Scientist: The target is a DUF126 domain-containing protein from Alphaproteobacteria. The site mixes polar strand residues with loops rich in alanine and proline, so how does a nanobody satisfy the polar groups while packing against such small side chains?

The target sequence is MIRARILHGGAAQGEVLALDAPLSFWGAFDPRTGEIIDIHHPQKGVRIAGTILMMRETRGSGTAPGGMAEAIRLGTAPAAIILTKPDINLTIGALVAEVLYGKTCPVLSLDEESYAGLAVEQALAVHADGTITPLPRAVPG

The starting nanobody, numbered sequentially along its chain, is QVQLQESGGGLVQAGGSLRLSCAVSGITFSTLDMYWYRQAPGKQRELVAIIHVGGDIYYADSAKGRFTISRDNTKNTVYLQMDNLKPEDTAVYYCNALTATETYWGQGTQVTVSS

Colleague: All structures and binding effects here are computed, with none measured. At the start, binder residues Y35, Y37, N96 and L98 gather around the target's Q13, while the framework holds the target loop from P136 to V139. Each mutant is compared with the parent sequence, meaning the best design so far.

Scientist: How does T to A at position 103 rank against the parent sequence?

Colleague: Far below it in predicted binding. This CDR3 threonine only grazes the target's Q13, A125, H127 and L135, yet with alanine no reliable pose emerges. Such light contacts hardly explain the loss; threonine may support the loop's shape.

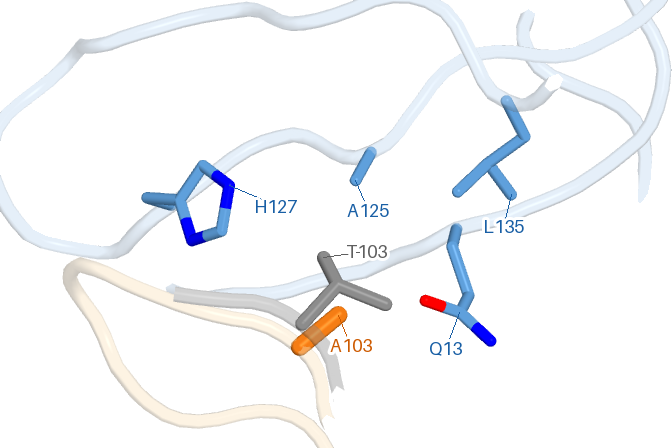
T to A at position 103, overlaid on the earlier pose near target Q13, A125, H127 and L135, with the old side chain gray, the new orange and target residues blue. The close-ups each come from a single predicted structure, whose polar contacts are dashed; the text follows the consensus of the predictions, so the two can differ.

Scientist: Is the mutant with T to S at position 99 a better binder?

Colleague: Yes, it is predicted to be, and it becomes the parent sequence. Position 99 loses its backbone hydrogen bond to target H127, but binder A100 gains a backbone bond with target A128, and binder L47 one with target E15. Dropping a methyl group may let CDR3 settle differently.

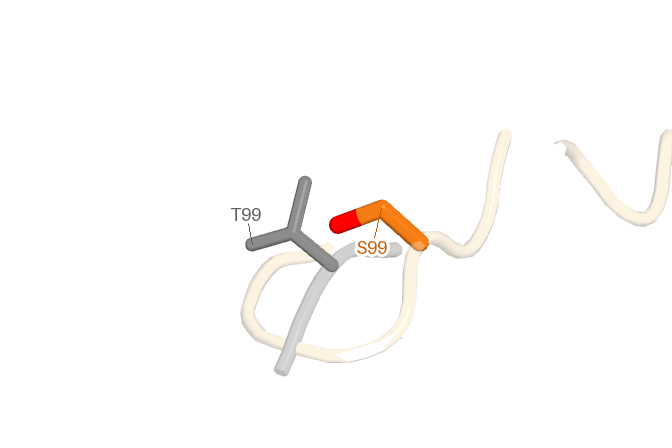
T to S at position 99, with no target residue near enough to draw.

Scientist: Does G to S at position 54, with Y to N at position 58, impair binding?

Colleague: No, predicted binding improves, and both are carried forward. In CDR2, the new serine packs against target K103, where glycine had no steady contact. Asparagine only brushes the target's A49 and G50, which tyrosine rested against. Neither mutation can be credited alone.

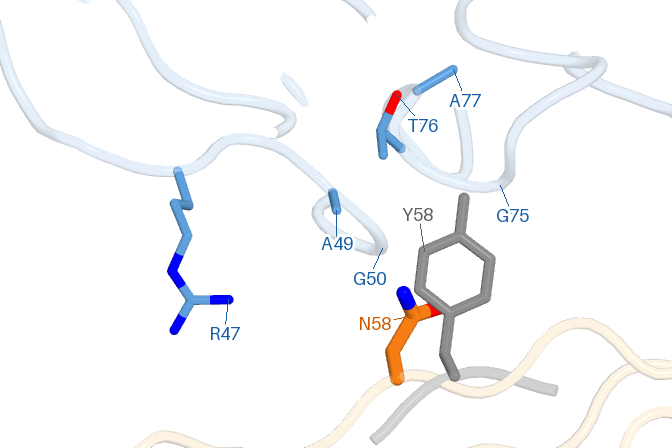
Y to N at position 58, near target R47, A49, G50, G75, T76 and A77.

Scientist: Do N to D at position 58 and N to L at position 96 make a better or a worse binder?

Colleague: A much worse one computationally, with no dependable pose. In CDR3, N96 hydrogen-bonds to target Q13, which a leucine side chain cannot do, though the new charge at 58 could also contribute.

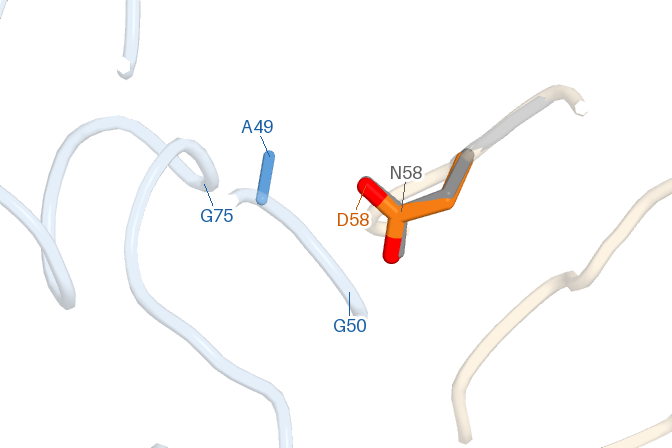
N to D at position 58, overlaid on the earlier pose near target A49, G50 and G75.

Scientist: Where does N to R at position 58, with N to D at position 96, rank?

Colleague: Far below the parent sequence in the predictions, with its placement uncertain. Aspartate keeps asparagine's size but cannot donate a hydrogen bond to target Q13. Arginine adds bulk and charge, so the blame is unresolved.

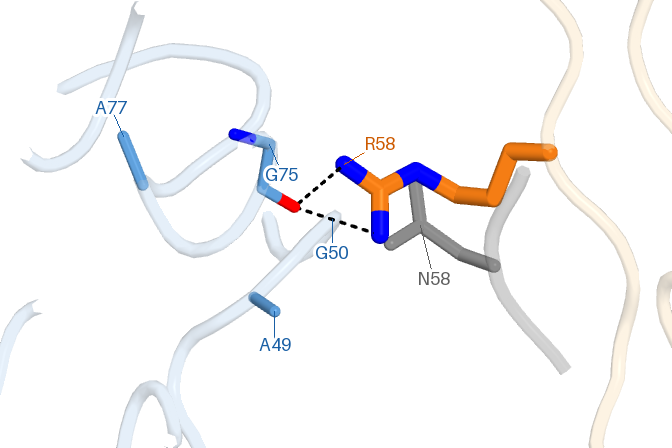
N to R at position 58, near target A49, G50, G75 and A77.

Scientist: Is N to Q at position 96, with T to Q at position 103, an improvement?

Colleague: No, it is predicted to be far poorer and has no trustworthy pose. Both original residues meet target Q13, and two longer side chains might crowd it, even though 96 keeps an amide.

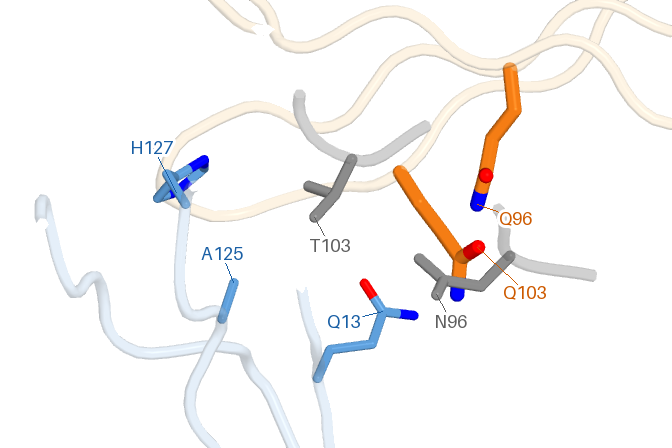
T to Q at position 103 and N to Q at position 96, near target Q13, A125 and H127.

Scientist: Do D to N at position 56 and T to S at position 103 hurt binding?

Colleague: Yes, severely, as modelled. Serine gains a hydrogen bond to target Q13, but neutral asparagine in CDR2 loses the salt bridge to target K103 while still packing against it. The new bond evidently does not compensate.

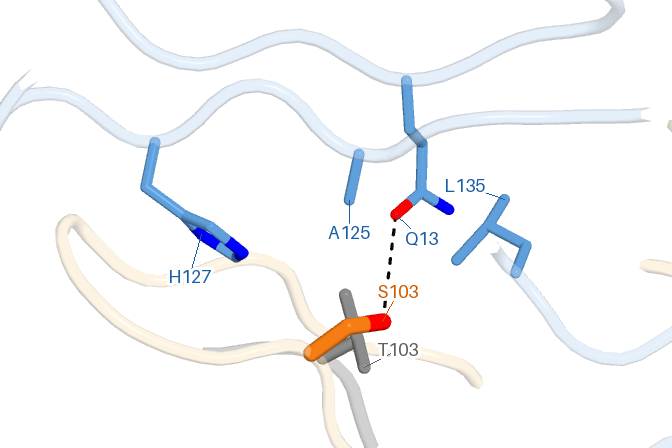
T to S at position 103, near target Q13, A125, H127 and L135.

Scientist: Is D to Y at position 56, alone, better or worse?

Colleague: Far worse in predicted binding. Tyrosine packs on target G75 and hydrogen-bonds to its backbone, but gives up target K103. With position 56 isolated, the charge pair looks more valuable than those new contacts.

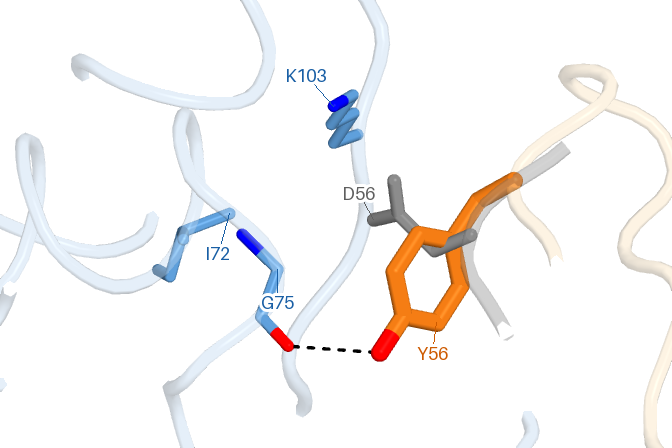
D to Y at position 56, near target I72, G75 and K103.

Scientist: How does S to I at position 99 compare?

Colleague: Its computed rank is far lower. Serine skims target A11, whereas isoleucine finds no steady partner. Since serine also beats threonine, I infer that a branched side chain suits this part of the loop poorly.

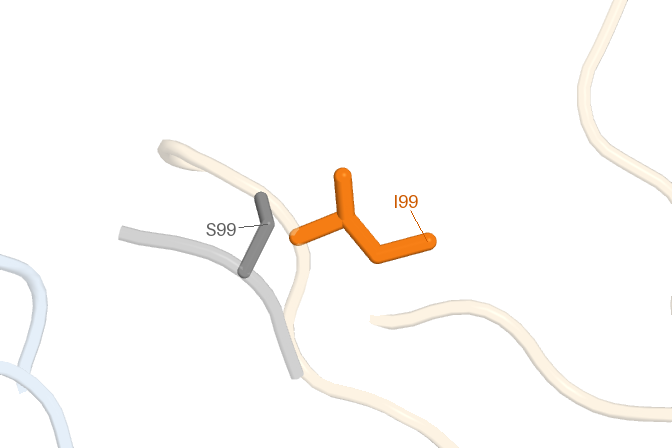
S to I at position 99, with no target residue near enough to draw.

Scientist: Do S to G at position 54, S to P at position 99 and T to I at position 103 give a better binder?

Colleague: No, a poorer one is predicted. Glycine gives up the packing on target K103, and proline and isoleucine make only glancing contacts. Binder L98 also shifts from target A12 to A125, suggesting a rearranged CDR3, but the causes cannot be separated.

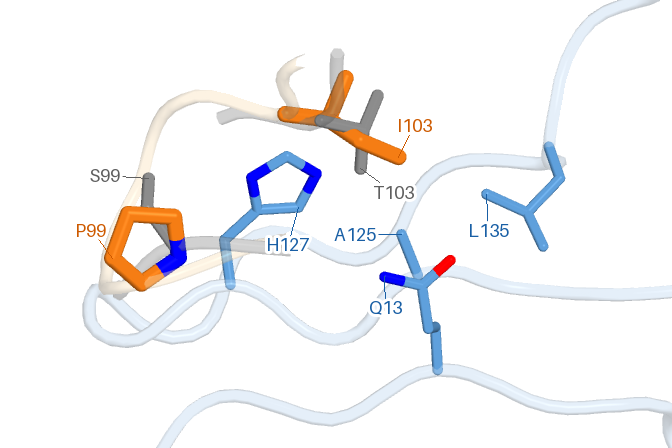
T to I at position 103 and S to P at position 99, near target Q13, A125, H127 and L135.

Scientist: Is binding impaired by I to L at position 50, N to R at position 96 and A to P at position 100?

Colleague: Yes, predicted binding falls sharply, and no convincing pose remains. Binder I50 only grazes target G50. Likelier causes are bulky arginine beside target Q13, or proline, which lacks a backbone NH, disturbing the pairing with target A128.

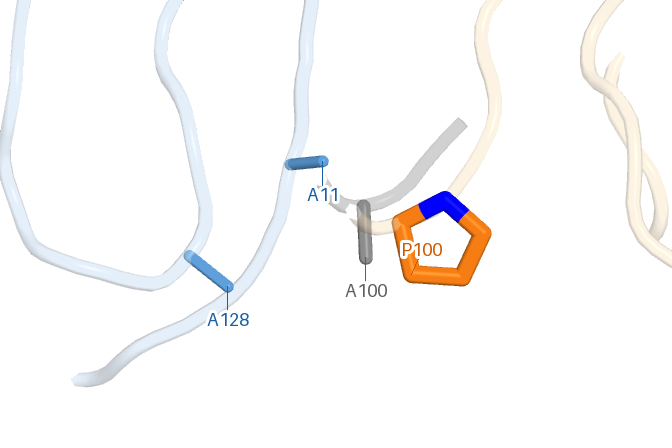
A to P at position 100, overlaid on the earlier pose near target A11 and A128.

Scientist: Are N to G at position 58, S to N at position 99 and A to I at position 100 for better or worse?

Colleague: Much worse by prediction, without a settled pose. The parent's residues at 58 and 99 touch the target lightly, while 100 bonds to target A128 through its backbone. Two larger neighbors might distort that stretch of CDR3.

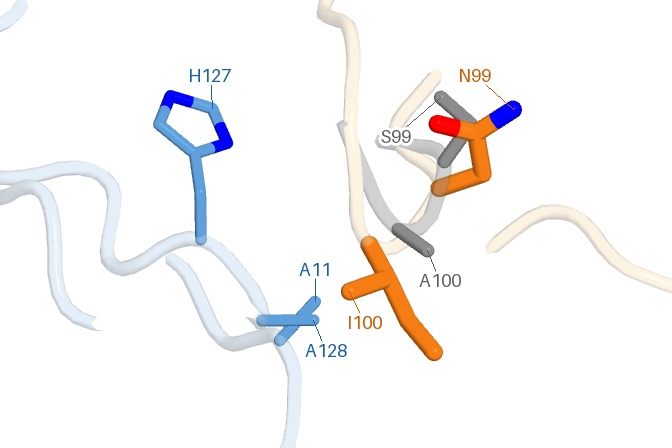
A to I at position 100 and S to N at position 99, overlaid on the earlier pose near target A11, H127 and A128.

Scientist: Where do Y to Q at position 35 and T to S at position 103 place the binder?

Colleague: Far below the parent sequence computationally, with no firm pose. In CDR1, Y35 packs on target Q13 and hydrogen-bonds to its backbone. Losing the ring may matter, but serine at 103 also appears in an earlier losing mutant.

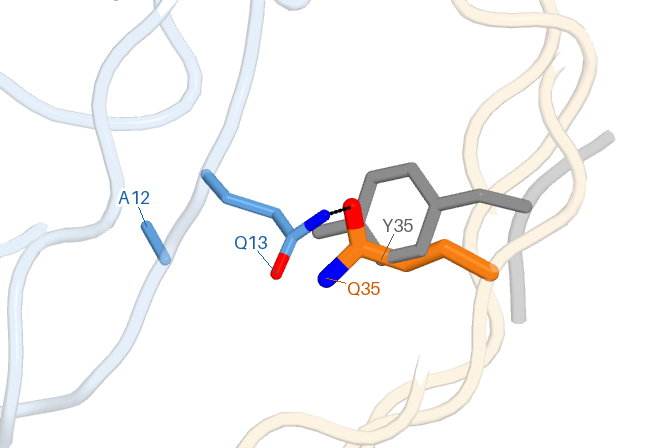
Y to Q at position 35, near target A12 and Q13.

Scientist: Does L to K at position 98 give a better binder?

Colleague: No, a far weaker one is expected, and it cannot be placed reliably. This CDR3 leucine lies against the target's A11, A12 and Q13. Lysine would probably bring an unpaired charge onto that patch.

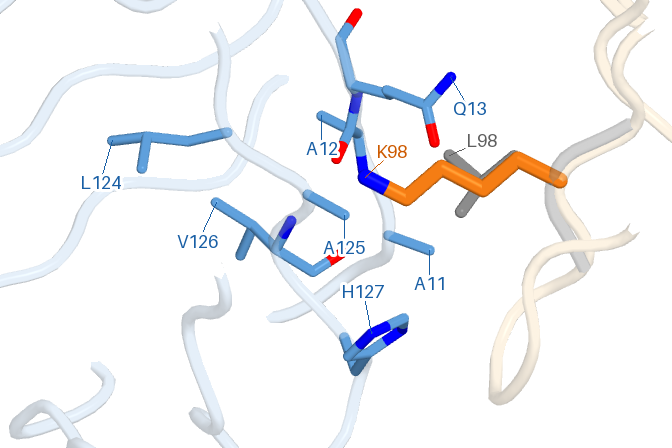
L to K at position 98, overlaid on the earlier pose near target A11 to Q13 and L124 to H127.

Scientist: Do T to S at position 28, N to Y at position 58 and A to E at position 100 impair binding?

Colleague: No, predicted binding is about level, and the parent sequence stays. Position 28 has no steady contact either way, and tyrosine packs on target A49. Glutamate keeps the backbone bond to target A128 and adds packing there. The extra contact brings no net gain.

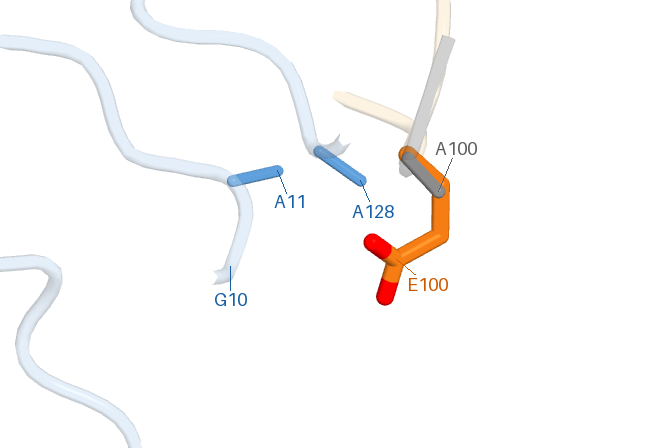
A to E at position 100, near target G10, A11 and A128.

Scientist: Do Y to F at position 35, H to R at position 52 and A to D at position 100 make it better or worse?

Colleague: Far better in predicted binding, so this becomes the parent sequence. Phenylalanine loses the hydroxyl's hydrogen bond but still packs on target Q13. In CDR2, arginine brushes target G50 and A79, where histidine had no steady contact. Aspartate keeps the backbone bond to target A128 and packs against it. Framework Q39 and R45 also gain contacts with target A138 and Q122, respectively. No single mutation can claim the gain.

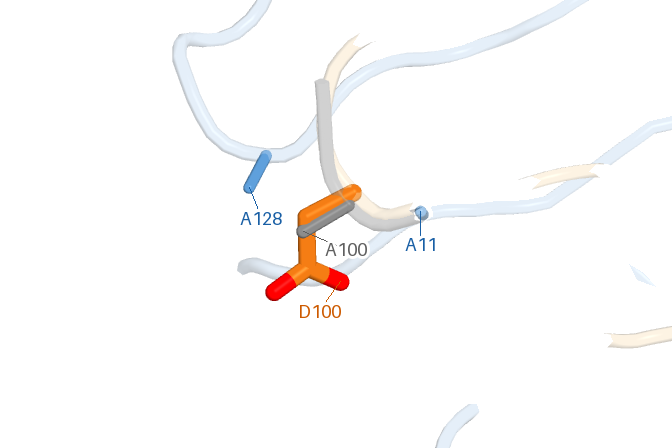
A to D at position 100, near target A11 and A128.

Scientist: How does F to S at position 35, with E to N at position 102, rank?

Colleague: Far lower, as predicted. Serine scarcely reaches target Q13, while position 102 in CDR3 grazes target H127 either way. Framework hydrogen bonds to target Q122, R137 and V139 are lost, so removing the ring may unsettle the wider interface.

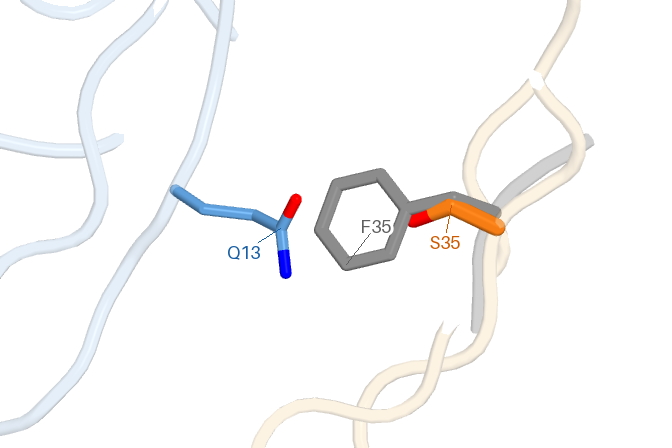
F to S at position 35, near target Q13.

Scientist: Which design is best overall?

Colleague: The one carrying F35, R52, S54, N58, S99 and D100. It is predicted to bind far better than the start, with a confidently modelled interface.

Its sequence is QVQLQESGGGLVQAGGSLRLSCAVSGITFSTLDMFWYRQAPGKQRELVAIIRVSGDINYADSAKGRFTISRDNTKNTVYLQMDNLKPEDTAVYYCNALSDTETYWGQGTQVTVSS

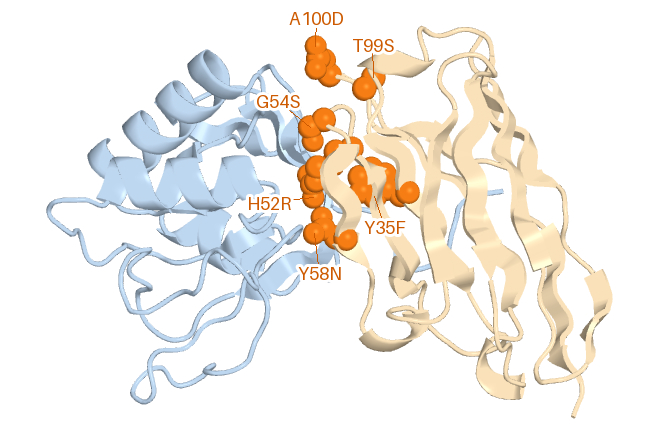
The final complex, with the target pale blue, the binder pale orange and side chains differing from the start as orange spheres.

Scientist: What does this target want from a binder?

Colleague: The predictions favor surrounding target Q13 with an aromatic ring at binder position 35, hydrogen bonds from Y37 and N96, and a nonpolar leucine at 98. They favor aspartate at 56 for target K103, a small serine at 99, threonine at 103, and backbone pairing between 100 and target A128. Framework Q39, Q44, R45, Y94 and W105 hold the target's L135 to P140 stretch, though none is varied here.

The predictions argue against lysine at 98, isoleucine at 99, alanine at 103 and giving up the charge at 56. Replacing N96 or removing the ring at 35 also looks risky, although those mutations only appear alongside others.